Scientist: The target is an FHA domain-containing protein from Phycisphaerae, possibly just one domain of it.

Its sequence is MPDLLIIAGPNEGHLFKLERPETVIGRGDGCCLQLVDEKASRRHCCIKRQEGSTLGGTGIPAVQHLLSDLGSSNGTMLNGGPCREDTILNDGDTIGVGTSRLAFLRDSFGSVEEARAHLLSLGKGDATQSDDAWPLDPPWKTQTLSE

The starting binder, a two-helix miniprotein, is DLEEELEASNRMFRRNRRFIISYYLAKMEKAKSEEEKERLYRRMMRNLRILIRVYLRQLAEAAAA

Backbone model:
């Protein structure tokens, strides 16, 4: 059972379990994962669980998860690029929704620290410490406000 | 039903407020310097302000429907 770890935005540190066949993500009250995010649409994107058709045991899992944008105003990002089509999620993929960033984890974790350690083991250096002093800030994160 | 929508929005607000405060207080407890504590506190406050704006927007959207 996969997890989503929110690694940036006001919900940072939230570990969400992908228990349902379809998970709607957005700022709206009807979403399965509701984000505190001004730039997210009410229904922004969804993750659908489906059975993959593969040559069993060839490295493609029998169960797969697809990311779909639901016509969001600001678009859905996947690993820094726009998500234009339904896309299979892989372990460690980063999903961008508004100002929020969510890491897709193929396994379920008992704590945020275990999930972050897993991301680090995949070579995701930007997931190790995200509170401040990130090398590359997102455009919406640290703005030069009045001093 | 308007009343159910407003109550759901209020529950979301309270849940998110609790998570934001708890997350940042835990981080501040582990902070190694006063500068780090101040940065974490400012980020917590910024996120709480965003939460309030999102909540007020949801109330306005519910009232307009």
């Amino acid at each position: 059972m996969p997890d989503l770890l929110i690694i940036a935005g006001p919900n940072e540190g939230h570990l969400f379990k992908l228990e349902r066949p379809e998970t709607v993500i957005g700022r709206g009250d009807g979403c399965c994962l509701q984000l505190v995010d001004e730039k997210a649409s009410r229904r922004h994107c969804c993750i659908k669980r489906q059975e993959g058709s593969t040559l069993g045991g060839t490295g493609i899992p029998a169960v797969q998860h697809l990311l779909s944008d639901l016509g969001s105003s600001n678009g859905t990002m996947l690993n820094g690029g726009p998500c234009r089509e339904d896309t299979i999620l892989n372990d460690g993929d980063t999903i961008g929704v508004g100002t929020s960033r969510l890491a897709f984890l193929r396994d379920s974790f008992g704590s945020v620290e275990e999930a972050r350690a897993h991301l680090l083991s995949l070579g995701k250096g930007d997931a190790t410490q995200s509170d401040d002093a990130w090398p590359l800030d997102p455009p919406w994160k640290t703005q030069t406000l009045s001093e | 039903d308007l009343e159910e929508e407003l109550e759901a929005s209020n529950r979301m607000f309270r849940r998110n407020r609790r998570f934001i405060i708890s997350y940042y207080l835990a981080k501040m407890e582990k902070a190694k310097s006063e500068e780090e504590k101040e940065r974490l506190y400012r980020r917590m406050m910024r996120n709480l302000r965003i939460l309030i704006r999102v909540y007020l927007r949801q109330l306005a959207e519910a009232a307009a429907a």

What is the site like?

Colleague: It is mostly loops. The target offers nonpolar surface at Pro10 and Val36, basic side chains at Arg27 and Arg42, and acidic ones at Glu12, Asp29 and Glu38. All structures and binding effects here are model predictions, not experimental findings.

Scientist: Each candidate is compared with the baseline, the best design so far. What does E61D do in the binder's second helix?

Colleague: It is expected to reduce affinity. Glu61 forms salt bridges with the target's Arg27 and Arg42, whereas Asp61 makes no lasting contact and the binder shifts. The charge is unchanged, so the shorter side chain probably lacks the reach.

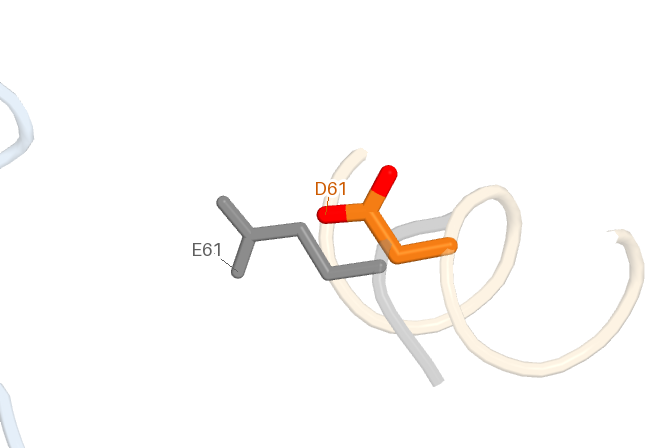
E61D, with the old binder overlaid on the new pose, the old side chain gray and the new orange; target residues, blue elsewhere, are too distant to appear. Only one of the repeated predictions is pictured each time, with dashes for its possible hydrogen bonds; the discussion ignores those that don't recur across predictions.

Scientist: What about M12N in the first helix with Q58E in the second?

Colleague: Computed binding goes up, and this becomes the baseline. Binder position 12 trades packing against the target's Gln34 for a hydrogen bond to Asp29. Position 58 trades a hydrogen bond to the Arg27 backbone for salt bridges with Arg27 and Arg42, though it sits near the like-charged Asp29. Either replacement could be responsible.

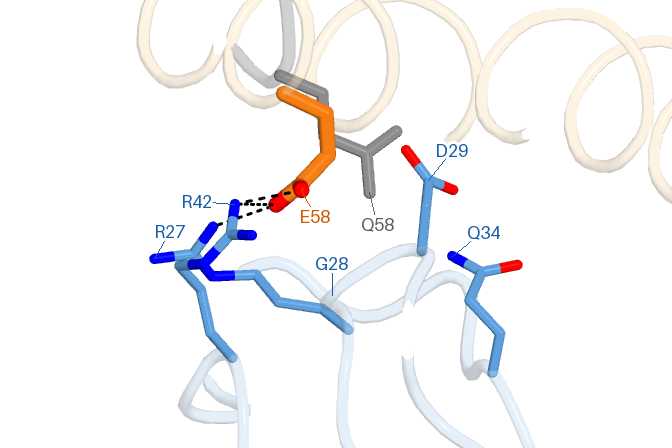
Q58E beside the target's Arg27, Asp29 and Arg42.

Scientist: And E35D with R39N, both in the second helix?

Colleague: That candidate is a poorer predicted binder. Neither position holds a steady target contact before or after, so local contacts don't explain it. Elsewhere, the first helix loses hydrogen bonds to the target's Asp29 and Gln34, although other contacts form.

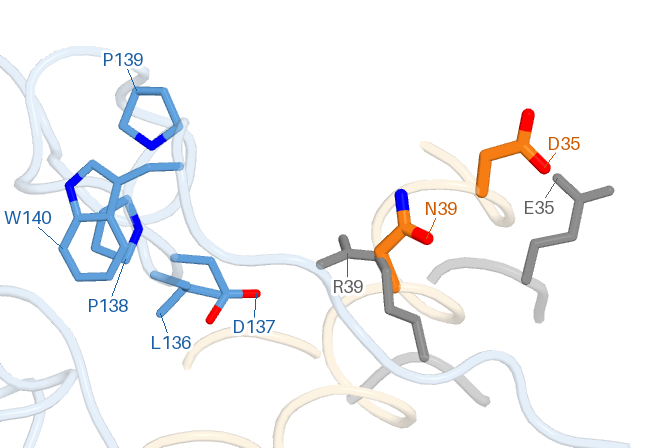
E35D and R39N with the target's Leu136 through Trp140.

Scientist: How do A8Y and F19Y fare in the first helix?

Colleague: Together they are predicted to be harmful. Position 8 only grazes the target's Asp29 either way. The binder's Phe19 lies against Glu12, Gly13 and His14, and Tyr19 adds hydrogen bonds to their backbone. Burying a hydroxyl may cost more in lost water interactions than those bonds repay, but Tyr8 could also be responsible.

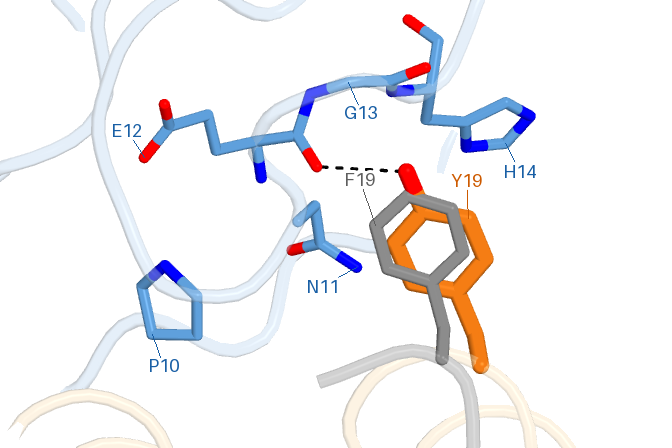
F19Y beside the target's Pro10 through His14.

Scientist: What happens with F19M alone?

Colleague: Computed binding goes down sharply. Met19 keeps none of the ring's contacts, the pose moves, and hydrogen bonds to the target's Asp29 and Gln34 disappear. A flat, rigid ring seems to suit this stretch better than a flexible chain.

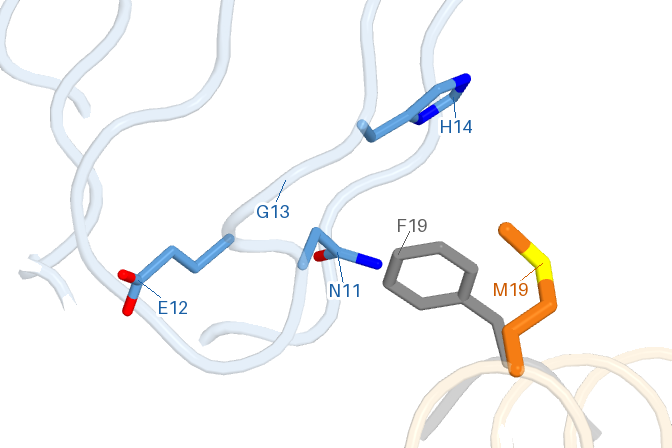
F19M with the target's Asn11 through His14.

Scientist: And N12F with E35R?

Colleague: Predicted affinity is about the same, so the baseline stays. The binder's Phe12 gives up the hydrogen bond to Asp29 and rests against the target's Gln34 and Val36 in a shifted pose, while Arg35 makes no steady contact. New packing may offset the lost polar bonds.

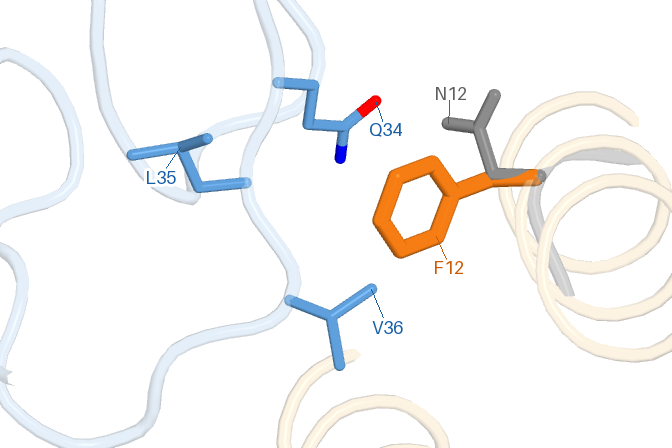
N12F near the target's Gln34, Leu35 and Val36, with the old binder overlaid on the new pose.

Scientist: What does L51M do in the second helix?

Colleague: It is predicted to be harmless, with no real gain, and isn't kept. Leucine and methionine both lean on the target's Val36, which apparently accepts either similarly sized nonpolar partner.

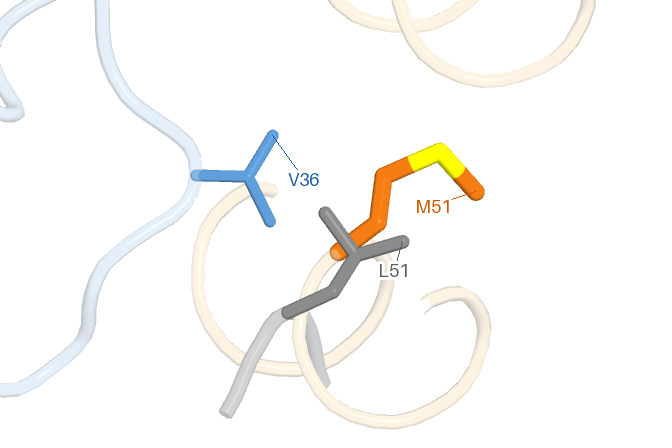
L51M beside the target's Val36.

Scientist: Further along that helix, what about R53N with R57A?

Colleague: This is a much poorer predicted binder. Position 53 swaps its salt bridge with the target's Glu38 for a hydrogen bond. Ala57 loses the packing that Arg57 has against the target's Arg27, and the binder shifts. Removing the repulsion between those arginines evidently doesn't cover the losses, though the replacements' shares can't be separated.

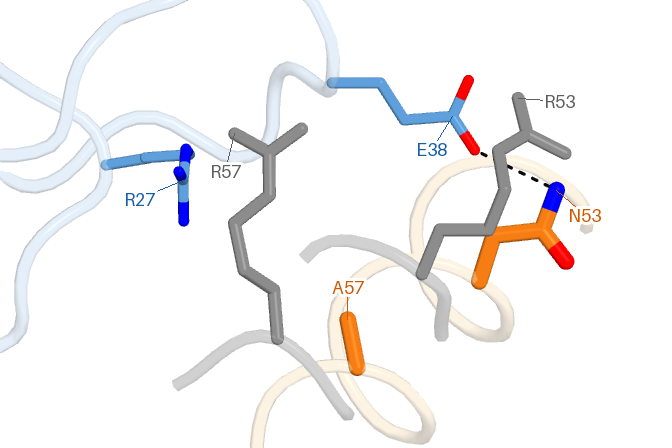
R53N and R57A with the target's Arg27 and Glu38.

Scientist: And I50A, also in the second helix?

Colleague: It is expected to reduce affinity greatly. The binder's Ile50 nestles among the target's Pro10, Val36 and Glu38, while alanine only brushes Pro10 and Val36. That probably leaves a gap in the nonpolar center of the interface.

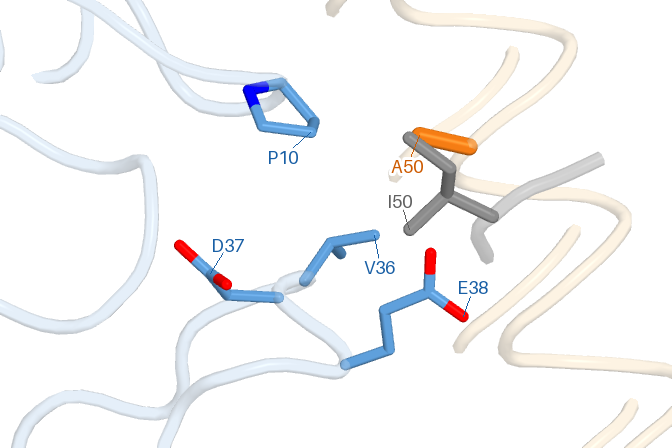
I50A among the target's Pro10, Val36, Asp37 and Glu38.

Scientist: What comes of L51F with R57D?

Colleague: Computed binding falls steeply. No reliable pose emerges, so the new contacts are unknown. Phenylalanine might crowd the target's Val36, where leucine fits. Aspartate might complement Arg27 in charge, but it is much shorter than arginine and could be repelled by Glu38.

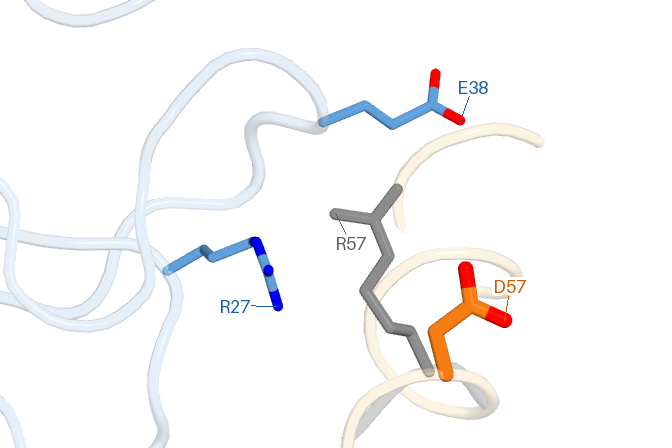
R57D near the target's Arg27 and Glu38, with the variant overlaid on the earlier design's pose.

Scientist: What about E58L?

Colleague: It is expected to enhance affinity, and it joins Asn12 in the new baseline. The binder's Leu58 gives up the salt bridges and lies against the target's Arg27 and Arg42, whose side chains have nonpolar stems. The like-charge encounter with Asp29 also goes, and binder residues 12, 19 and 54 gain packing. Those changes plausibly outweigh the lost charge pairing.

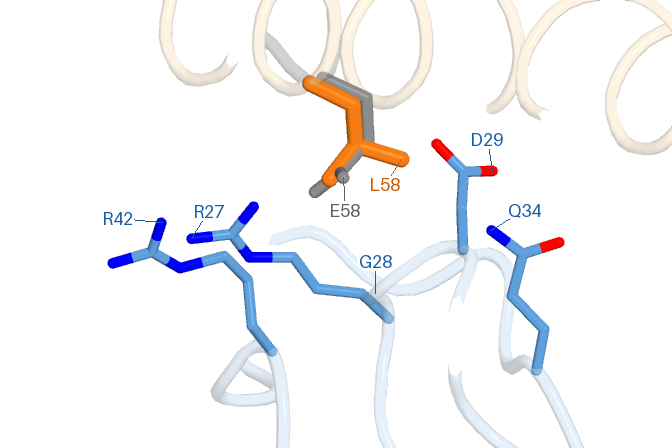
E58L beside the target's Arg27, Asp29 and Arg42.

Scientist: And I20Y in the first helix with L51E in the second?

Colleague: The pair is predicted to be very harmful, and the binder finds no dependable placement. In the baseline, Ile20 just skims the target's Pro10 and Leu51 covers Val36. A charge against that nonpolar patch could be costly, as could tyrosine's bulk, but neither is isolated.

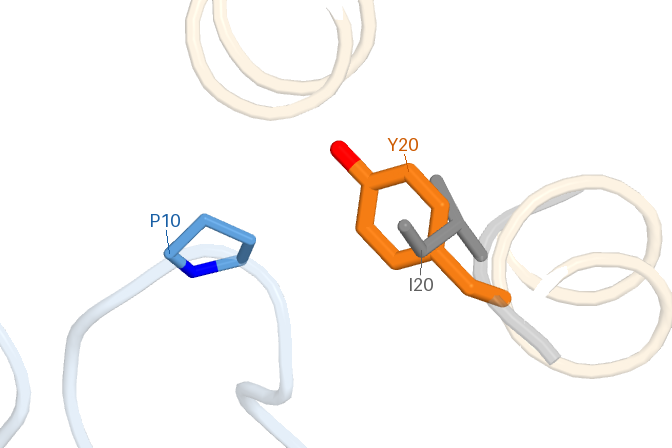
I20Y near the target's Pro10, with the variant overlaid on the earlier design's pose.

Scientist: What does R39N do by itself?

Colleague: Computed binding hardly moves, and the baseline stands. The binder's Arg39 now touches the target's Trp134, and asparagine loses that contact, so it seems dispensable. This hints that the earlier drop involves E35D or the combination, although the baseline differs.

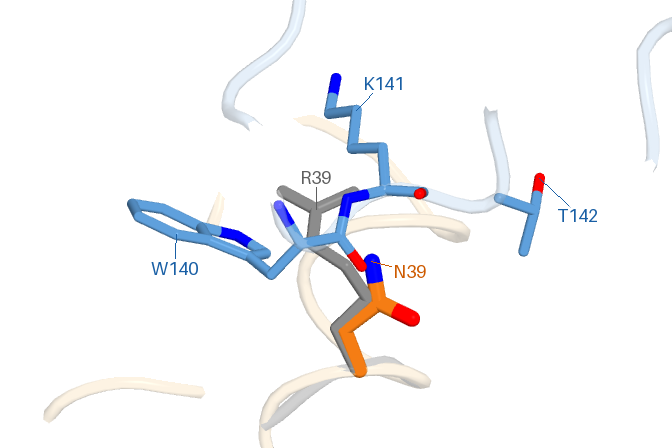
R39N with the target's Trp140, Lys141 and Thr142, the old binder overlaid on the new pose.

Scientist: How about R57L with E61R?

Colleague: They make a far poorer predicted binder. Leu57 loses both the packing against the target's Arg27 and a hydrogen bond to the Glu38 backbone. Arg61 still touches Arg42, but the salt bridges give way to like charges side by side. Both replacements plausibly contribute.

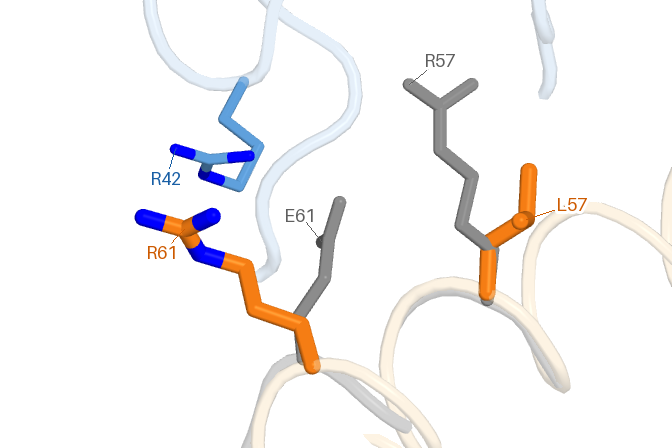
R57L and E61R with the target's Arg42, the old binder overlaid on the new pose.

Scientist: And N12S with V54Q?

Colleague: Computed binding goes down. The binder's Ser12 still hydrogen-bonds to Asp29, but loses the bond to its backbone and the contact with Gln34. Val54 sits against the target's Arg27, Asp37 and Glu38, whereas Gln54 reaches Val36 and bonds to the backbone of Leu35 and Asp37. The binder's Ile50 and Leu58 each lose some packing, so the longer side chain may disturb its neighbors, though Ser12 could also matter.

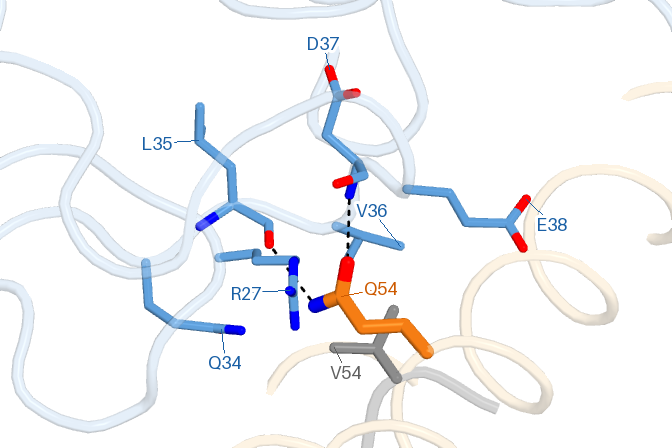
V54Q with the target's Arg27 and Gln34 through Glu38.

Scientist: What about N12F with A26G, both in the first helix?

Colleague: Predicted affinity is essentially unchanged, so neither is kept. The binder's Phe12 again exchanges hydrogen bonding to Asp29 for packing, here along the target's Gln34, Leu35 and Val36. Position 26 has no steady target contact either way. Position 12 seems able to work through either chemistry.

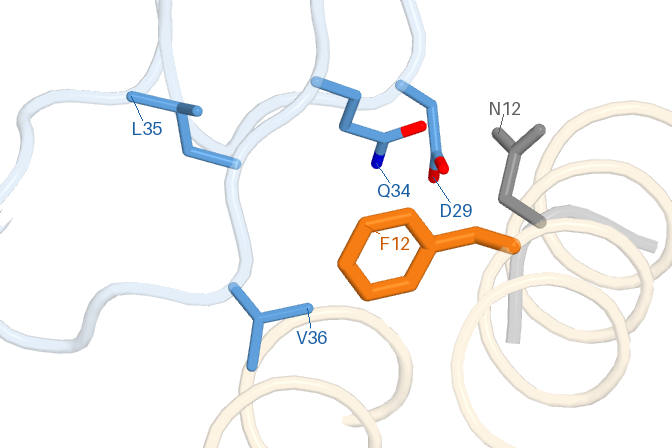
N12F beside the target's Asp29, Gln34, Leu35 and Val36.

Scientist: Which design comes out best overall?

Colleague: The one carrying M12N and Q58L, the latter reached by way of glutamate. It is a far better predicted binder than the start, with a confidently modelled interface.

Its sequence is DLEEELEASNRNFRRNRRFIISYYLAKMEKAKSEEEKERLYRRMMRNLRILIRVYLRLLAEAAAA

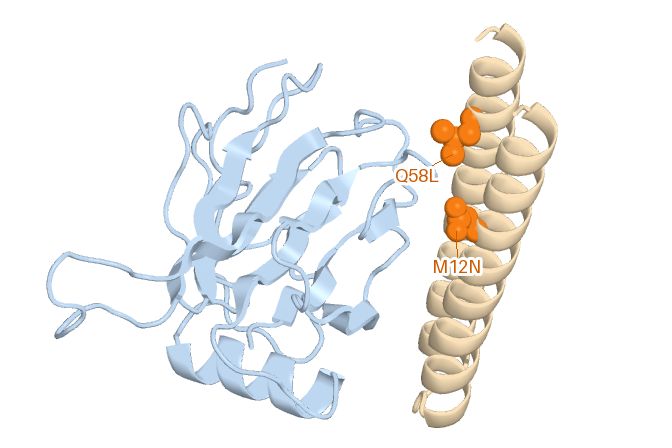
The final complex, with the target pale blue, the binder pale orange and side chains that differ from the start as orange spheres.

Scientist: So what does this target want from a binder?

Colleague: The predictions favor a nonpolar center, with the binder's Ile50 against the target's Pro10 and Val36, and leucine or methionine at 51. They favor phenylalanine at 19 along Gly13 and His14. Facing Arg27 and Arg42, they prefer leucine over glutamate at 58, and a full-length glutamate at 61. Asparagine and phenylalanine both serve at 12. Arg53, Val54 and Arg57, around the target's Glu38 and Arg27, look worth keeping, though that evidence comes from paired replacements.

The clearest things to avoid are shrinking 50, shortening 61 and giving up the ring at 19. More tentatively, the predictions disfavor charge or extra bulk at 51, a positive charge at 61, and polar replacements at 19 or 54, even when they add hydrogen bonds.